User: A helical arginine, ringed by light-chain side chains, stands out at this site on a DNA binding HTH domain-containing protein from Lysinibacillus xylanilyticus.

The target, possibly one domain of that protein, is: MVGRMNELFLKNFVLSGLIDALLFLKKLLERHTNEEQYIRKVLTLCGGNISAAAKQLNISRQSLQYHMKKLAIQKEEFI

The starting antibody Fv is: VH: QVQLQESGPGLVAPSQSLSITCTVSGFSLTKYVVNWVRQPPGKGLEWLGMIRSSGKAYYNSALKSRLSISKDNSKSQVFLKMNSLHTDDTARYYCARKRRGSLLYWGQGTTVTVSS VL: DIVLTQSPASLSASVGETVTITCRASGNIKNQVAWYQQKQGKSPQLLVYYADILADGVPSRFSGSGSGTQYSLKINSLQPDDFGSYYCQHNYGRTSTFGGGTKLEIK

The two are predicted to dock like this:
């Protein structure tokens, strides 16, 4: 049971992460090739609300915060 | 209803300091960013700086050595201080609140004249 | 700081004409451009934010466009109320600047 539970958990975690990444890439392709500019537009429309922006981007809040840190984006730019 | 109102000294002598207070209502300074902008008579808009909800201030690099922006969240007031005034600092001074990254709400502005 | 070069500095046009005002940035500002209208003696009013999003209550004859370092404000079918001064502003990063302005006058 422990081994099967670990395998199922890992499969679901990997699949969820892959789905999030694929959906993010699709949104980039549909909106242009510049990841930063798309993130900035969604943050602008959401007024800096991280949870709302993550939902609209169809990624986790953690993933959005990671990209914001990497891009040196602060939510106060969009409030 | 969001409102901002500037209050300043009107007339100030050169080399002195300018202090302007922006009193806000309809929103909390703990959640929103306030900007300062000035406009000399007959001229364009000049961004002076901003204070973020955290209290961190950022300034126009050309004026940074003379500017200080602070706030009192409990009094709903934002303060602009400018040292070592010149006659070129004569302008209408505005405070403005951001929404979605841009300046949607503006005060009426207050005129400051720097003259002997 | 990023410099915004706005052109033309002044523009004469007739009611019903279409005009375009341009704003060129000294560096990439990632579409974080706003456009303002200012009537004489009044505070500026937001028209467009994030390069191409119309602010609430602004007539659809106004539109913004651009990317990277070059941005434009277009006014279709000018109305008498459209005459005044126009400013672009970037709000990319931790600082901001305004363009020099464009005075739009009736011909």
């Amino acid at each position: 049971m422990v081994g099967r539970m670990n395998e199922l958990f890992l499969k679901n975690f990997v699949l969820s992460g892959l789905i999030d990444a694929l959906l993010f890439l699709k949104k980039l392709l549909e909106r242009h090739t510049n990841e930063e500019q798309y993130i900035r537009k969604v943050l602008t429309l959401c007024g800096g609300n991280i949870s709302a922006a993550a939902k609209q981007l169809n990624i986790s809040r953690q993933s959005l915060q990671y990209h914001m840190k990497k891009l040196a984006i602060q939510k106060e730019e969009f409030i | 209803q969001v409102q901002l109102q500037e209050s300043g000294p009107g007339l100030v002598a050169p080399s002195q300091s300018l202090s302007i207070t922006c009193t806000v209502s309809g929103f909390s300074l703990t959640k929103y960013v306030v900007n300062w902008v000035r406009q000399p008579p007959g001229k364009g808009l000049e961004w002076l700086g901003m204070i973020r909800s955290s209290g961190k201030a950022y300034y126009n690099s050309a004026l940074k050595s003379r500017l200080s922006i602070s706030k009192d969240n409990s009094k709903s007031q934002v303060f602009l201080k400018m040292n070592s005034l010149h006659t070129d600092d004569t302008a209408r001074y505005y405070c403005a609140r951001k929404r979605r990254g841009s300046l949607l709400y503006w005060g009426q502005g207050t005129t400051v004249t720097v003259s002997s | 700081d990023i410099v915004l070069t706005q052109s033309p500095a002044s523009l004469s046009a007739s009611v019903g004409e279409t005009v375009t005002i341009t704003c060129r940035a000294s560096g990439n500002i990632k579409n974080q451009v706003a456009w303002y209208q200012q009537k004489q003696g009044k505070s500026p009013q937001l028209l467009v934010y994030y390069a191409d999003i119309l602010a609430d209550g602004v007539p659809s004859r106004f539109s913004g466009s651009g990317s990277g370092t070059q941005y434009s404000l277009k006014i279709n079918s000018l109305q008498p109320d459209d005459f005044g001064s126009y400013y672009c502003q970037h709000n990319y990063g931790r600082t901001s600047t305004f363009g020099g302005g464009t005075k739009l006058e009736i011909k």

How do they meet?

Model: That arginine is R40. Target residues have no prefix, H: and L: mark the antibody's heavy and light chains, and numbering is sequential along each chain. The light chain covers the helix from E36 to L45, with L:K30, L:Q32, L:Y50 and L:Y92 around R40. The heavy chain mainly meets the tail, Q74 to I79. All structures and interface effects here are computed, not measured. Each variant is compared with the reference, the best design so far.

User: What does L:I53T/L:G93V do?

Model: Predicted binding is reduced. L:I53 in CDR-L2 lies against K41 and L45, whereas the smaller, polar threonine only grazes L45. Valine at L:93 stays as marginal to E77 as glycine. Lost hydrophobic contact may matter, but the substitutions are not separated.

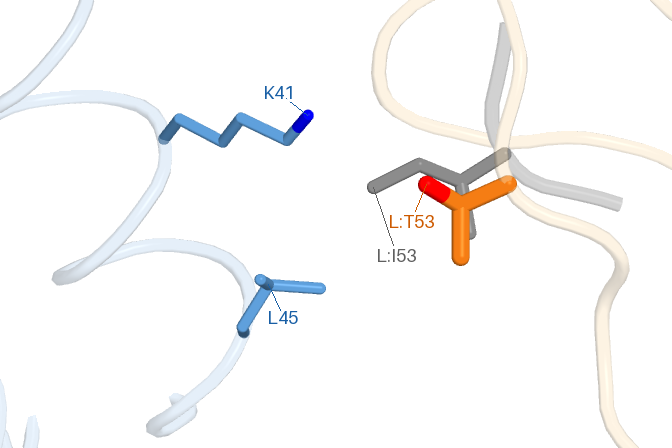
L:I53T beside K41 and L45, with the old side chain gray, the new one orange and target residues blue. Here and below, any dashes link polar atoms that lie close in one sampled model; the discussion ignores those that don't recur across predictions.

User: And H:S53R/H:G101S/L:N31R?

Model: Predicted affinity rises, and this becomes the reference. The arginines reach farther than their predecessors: H:R53 rests on I79, despite nearing the positive K75, and L:R31 on Q37. H:S101 in CDR-H3 lacks glycine's backbone hydrogen bond with F78. The added packing may outweigh the losses, though no single substitution can take the credit.

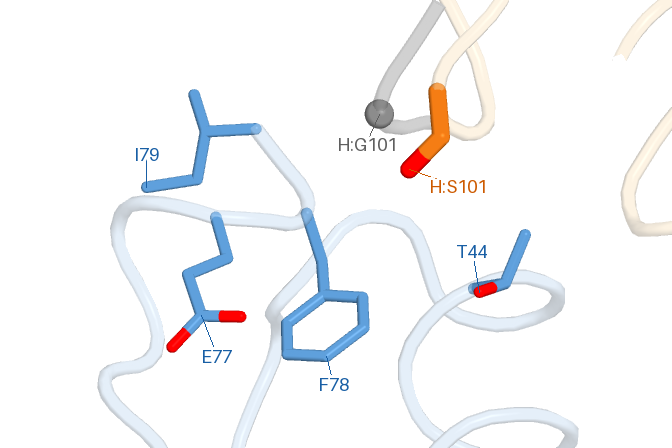
H:G101S with target T44, E77, F78 and I79.

User: What about H:V33T/L:R31I?

Model: Predicted affinity falls sharply. Threonine in CDR-H1 hydrogen-bonds to the backbone of I79, which valine only brushed, and isoleucine keeps the contact with Q37. L:D52 even gains a salt bridge to K41. These contacts do not explain the drop.

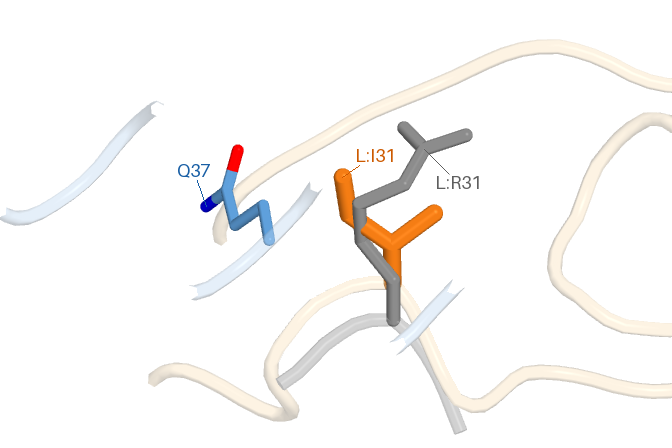
L:R31I next to target Q37.

User: How does H:K98R/L:R31G compare?

Model: It is inferior by the score. Arginine in CDR-H3 keeps lysine's hydrogen bond to the I79 backbone and adds one to that of E76, but no longer lies against I79. Glycine largely gives up Q37. Either loss of packing could be responsible.

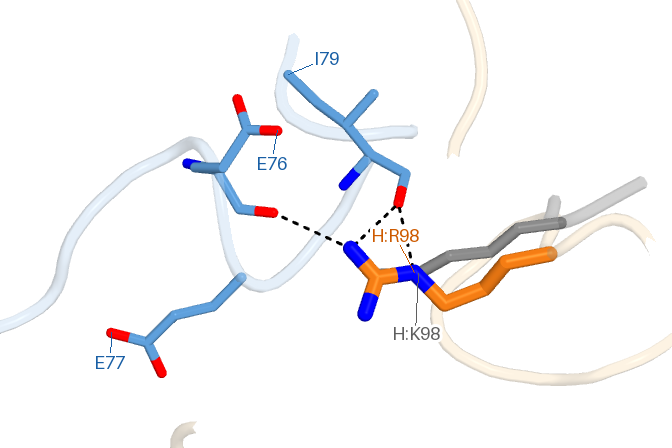
H:K98R with target E76, E77 and I79.

User: What happens with L:Y49L?

Model: Predicted binding is essentially unchanged, so the reference stays. This framework tyrosine covers T44 and L45, while leucine hardly reaches T44. H:R100 trades its hydrogen bond to the L45 backbone for packing there, which may compensate.

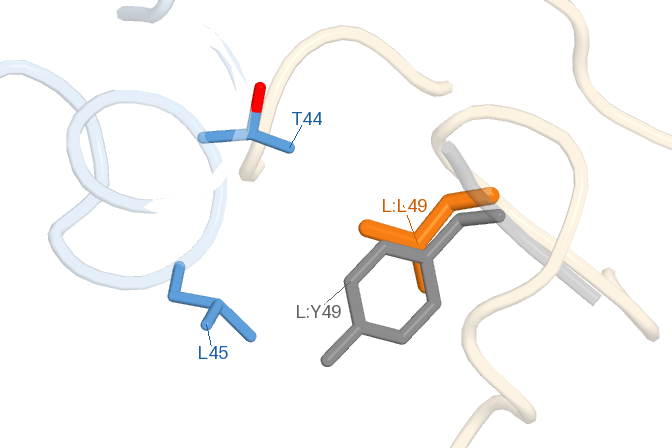
L:Y49L beside target T44 and L45.

User: And H:S101N/L:R31Q?

Model: The pair is predicted to destabilize the complex. Asparagine, like serine, only skims T44, E77 and F78. Glutamine replaces packing against Q37 with a hydrogen bond, and L:K30 slips off R40. An exposed hydrogen bond competes with water and may not repay that packing.

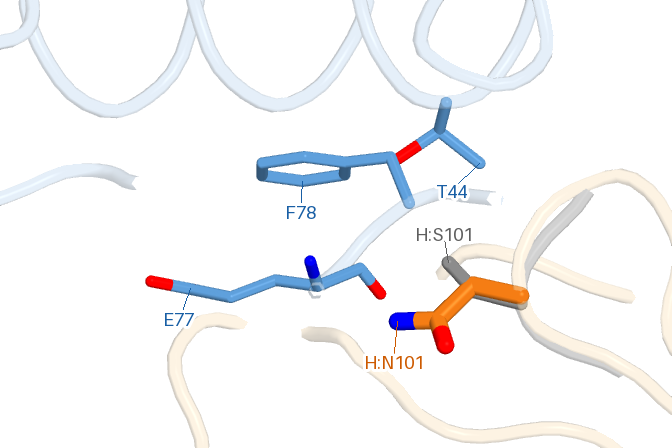
H:S101N with target T44, E77 and F78.

User: What comes of L:Q32Y/L:Y50N?

Model: This variant is far inferior by the score, and its placement on the target is too uncertain to assign new contacts. In the reference, L:Y50 spans R40, K41 and T44, with L:Q32 at the fringe of R40, T44 and F78. Removing one ring and adding another could each disrupt that fit.

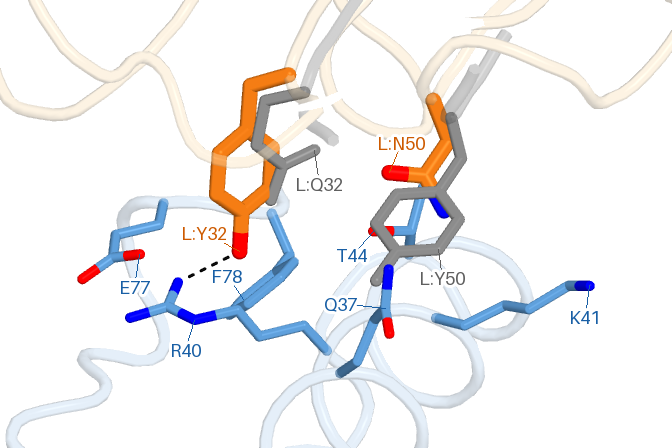
L:Q32Y/L:Y50N with target Q37, R40, K41, T44, E77 and F78.

User: How about H:R53S/L:Y49I?

Model: Predicted affinity holds about level, and the reference is kept. Serine leaves I79 but also removes the positive charge near K75. Isoleucine retains T44 while losing L45, and H:S101 gains a backbone hydrogen bond with F78. Neither original side chain seems indispensable here, though effects may cancel.

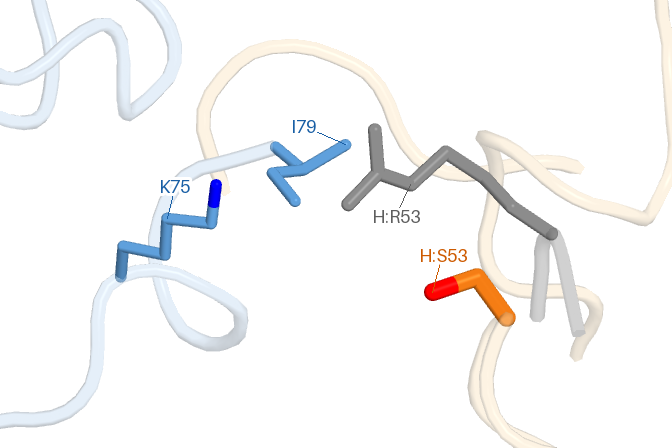
H:R53S near target K75 and I79.

User: What does H:R52G/L:Y92K do?

Model: Predicted affinity decreases. Glycine in CDR-H2 abandons arginine's contact with E76. Lysine in CDR-L3, like tyrosine, is only loosely near R40 and E77, but brings a positive charge toward R40. Either change could hurt, and new hydrogen bonds to E76 and E77 elsewhere do not rescue the pair.

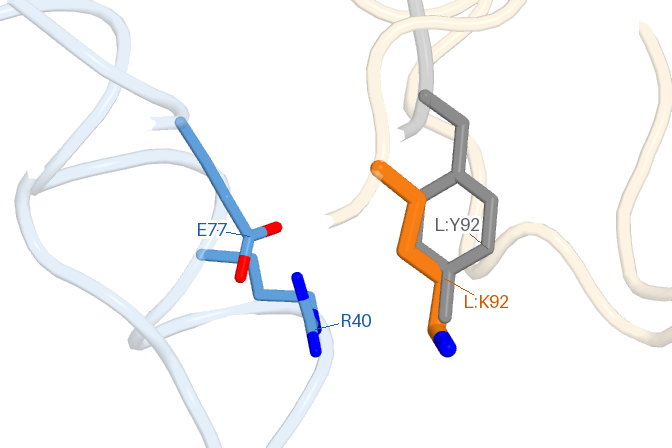
L:Y92K with target R40 and E77.

User: And L:Y50F?

Model: Predicted binding is improved, making this the reference. Removing the hydroxyl ends a hydrogen bond to the Q37 backbone, while the ring stays against R40, K41 and T44. The nonpolar parts of those side chains appear to suit a plain ring, and the hydroxyl may cost more to strip of water than its bond returns.

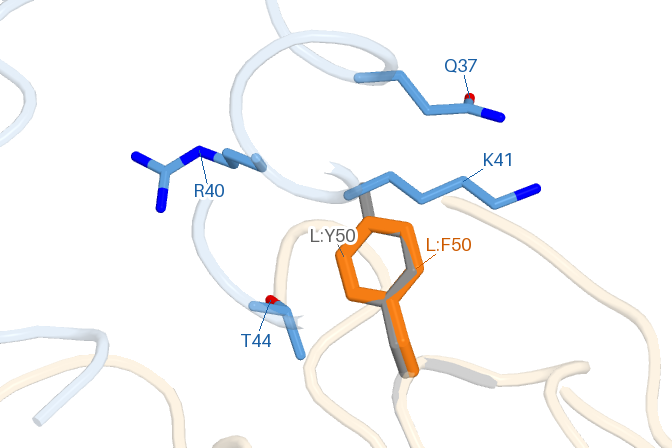
L:Y50F with target Q37, R40, K41 and T44.

User: What about H:R100L/L:Y49R?

Model: Predicted binding is greatly reduced. H:R100 leans on T44 and hydrogen-bonds to the L45 backbone; leucine makes only glancing contacts. Arginine at L:49 also loses tyrosine's hold on T44 and L45. Loosening both at once, or placing a charge by this uncharged patch, may be the cause.

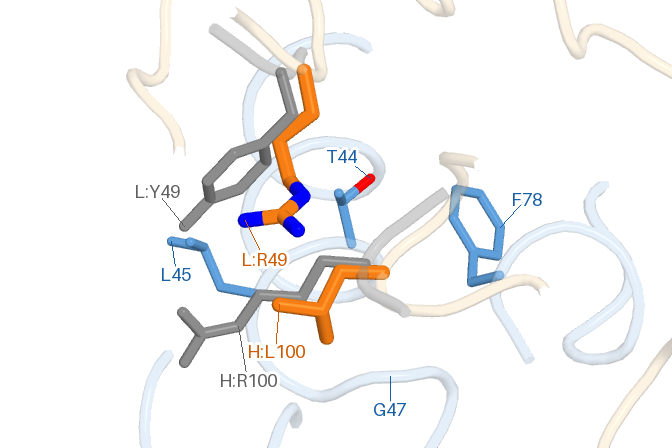
H:R100L with target T44, L45, G47 and F78.

User: How does L:F50Q fare?

Model: It is predicted to destabilize the complex severely. Glutamine still meets K41 and T44, even hydrogen-bonding to T44, but loses R40. A flat ring against that arginine is probably worth more than the polar contact.

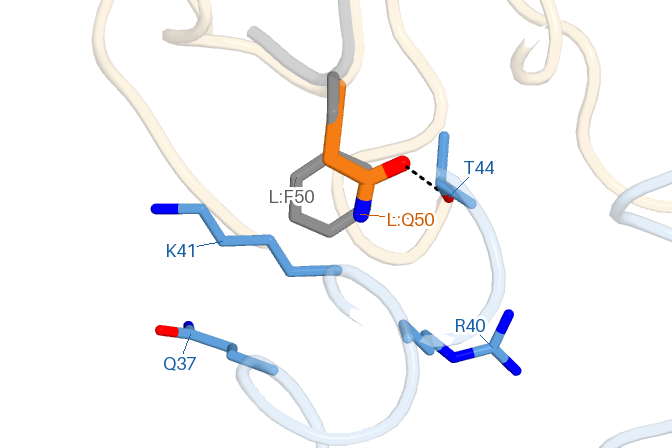
L:F50Q with target Q37, R40, K41 and T44.

User: And H:R53Y?

Model: Predicted affinity falls. In this reference, H:R53 forms a salt bridge with E76. Tyrosine hydrogen-bonds there instead and packs against E76 and I79, but H:K98 loses its grip on I79. Since serine was tolerated in an earlier pair, the ring's disturbance of H:K98 may matter more than the missing charge.

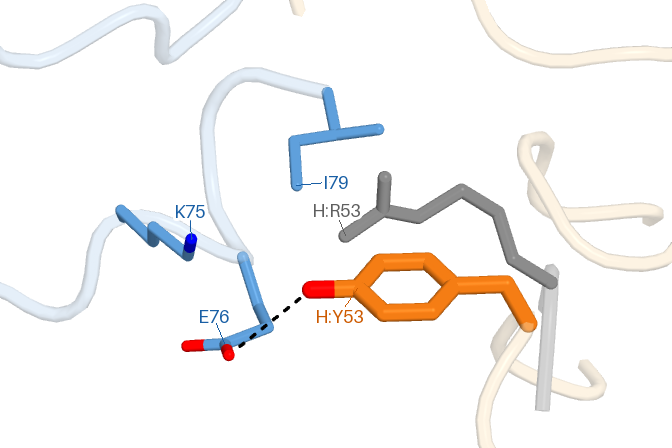
H:R53Y with target K75, E76 and I79.

User: What happens with H:R52W/L:G93R?

Model: Predicted affinity increases, and the variant becomes the reference. Tryptophan lies across Q74 and E76, where arginine had only a faint contact with E76. L:G93 made no lasting contact, but L:R93 forms a salt bridge with E36, hydrogen-bonds to the L71 and A72 backbones, and engages E77. Those acidic and carbonyl groups plausibly offset the nearby charge of R40. H:Y32 and H:V33 also settle against the tail. Both substitutions may contribute.

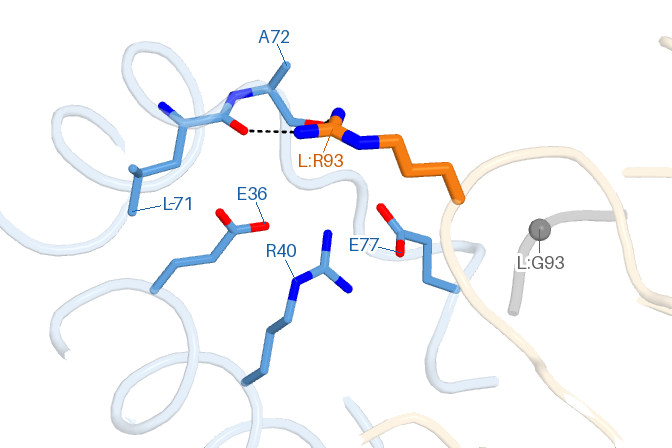
L:G93R with target E36, R40, L71, A72 and E77.

User: What about H:R100V?

Model: Predicted binding is about the same, so the reference stands. Valine only brushes T44 and loses the hydrogen bond to L45, while H:S101 loses its backbone bond with F78. Arginine thus looks dispensable, which casts suspicion on L:Y49R in the earlier pair without isolating it.

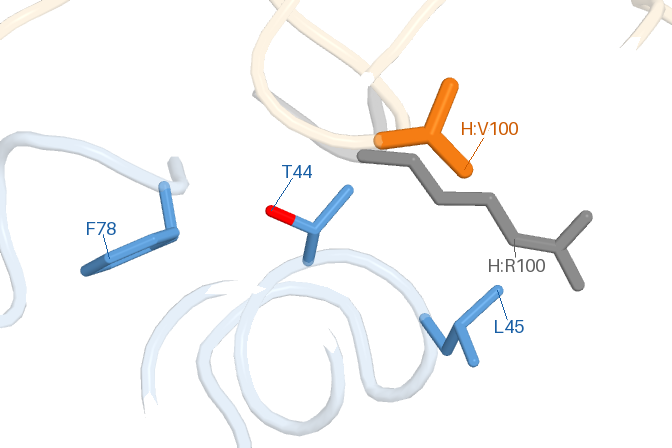
H:R100V with target T44, L45 and F78.

User: And H:R100Y/L:R93L?

Model: The variant is inferior by the score. Tyrosine covers T44 and L45 without arginine's hydrogen bond. Leucine cannot reproduce the polar network of L:R93 and scarcely meets E77, and several heavy-chain contacts with the tail disappear. Given the tolerance for valine at H:100, L:R93L is the likelier cause.

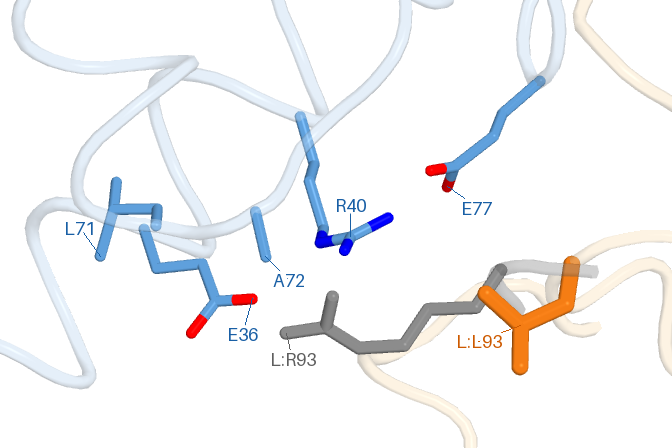
L:R93L with target E36, R40, L71, A72 and E77.

User: What does L:Q32Y do alone?

Model: Predicted affinity decreases steeply. Glutamine simply rests against R40; tyrosine keeps that contact, adds hydrogen bonds to R40 and E77, and reaches F78. Yet H:Y32, H:V33 and H:W52 lose contacts with I79, E76 and Q74, respectively. The bulky ring may shift the tail against the heavy chain. It could also have contributed to the earlier drop alongside L:Y50N.

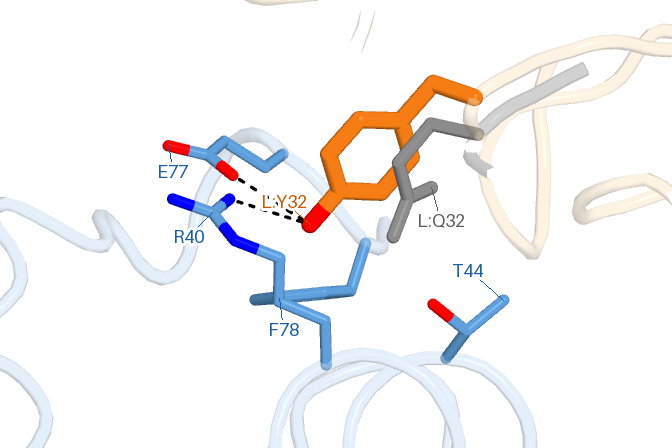
L:Q32Y with target R40, T44, E77 and F78.

User: And L:T95S?

Model: Predicted binding is effectively unchanged, and the reference remains. Neither side chain at this CDR-L3 position keeps contact with the target, so removing a methyl group probably has little to affect.

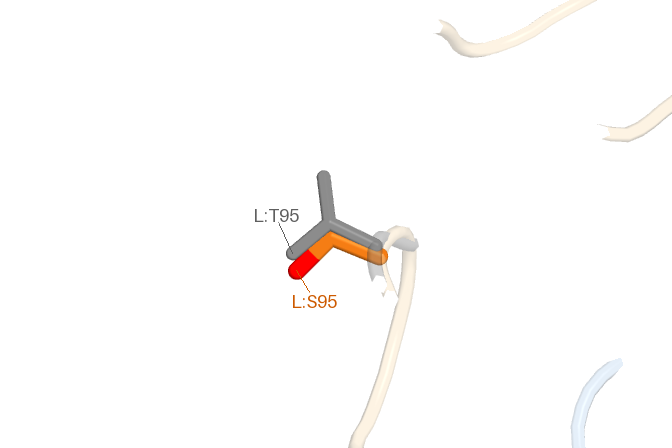
L:T95S, with no target residue near enough to draw.

User: Which design is best overall?

Model: The one carrying H:R52W/H:S53R/H:G101S/L:N31R/L:Y50F/L:G93R. It is far superior to the start by the score, with a confidently predicted interface.

Its sequence is: VH: QVQLQESGPGLVAPSQSLSITCTVSGFSLTKYVVNWVRQPPGKGLEWLGMIWRSGKAYYNSALKSRLSISKDNSKSQVFLKMNSLHTDDTARYYCARKRRSSLLYWGQGTTVTVSS VL: DIVLTQSPASLSASVGETVTITCRASGNIKRQVAWYQQKQGKSPQLLVYFADILADGVPSRFSGSGSGTQYSLKINSLQPDDFGSYYCQHNYRRTSTFGGGTKLEIK

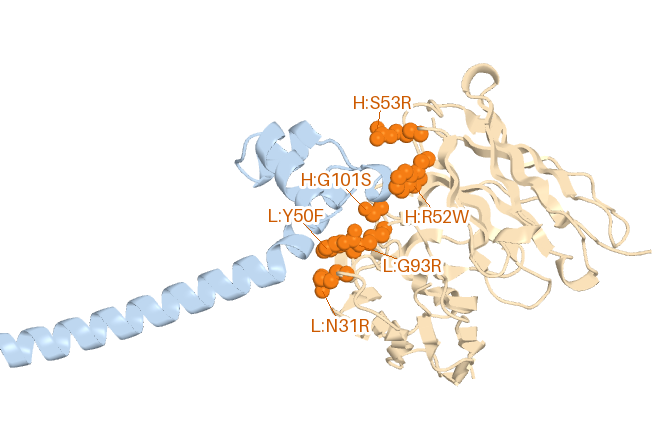
The whole final complex, with the target pale blue, the binder pale orange and side chains that differ from the start as orange spheres.

User: What does this target want from a binder?

Model: The predictions favor gripping the helix and the tail together. On the helix, the clearest preference is an aromatic ring at L:50 across R40, K41 and T44, with phenylalanine ahead of tyrosine. L:K30 pairs with E36, L:R31 meets Q37, and L:I53 covers L45.

Between helix and tail, they favor arginine at L:93, reaching E36, E77 and the L71 and A72 backbones. Along the tail, they favor a broad ring at H:52 over Q74 and E76, with H:R53 at E76 and H:K98 against I79. The support for L:R31, L:R93 and H:W52 comes only from combined substitutions.

There is latitude at L:95, for valine at H:100, and for aliphatic side chains at L:49. The predictions argue against glutamine at L:50, tyrosine at L:32 or H:53 and, less certainly, arginine at L:49. Above all, they disfavor gaining hydrogen bonds at the expense of packing against R40 or the tail.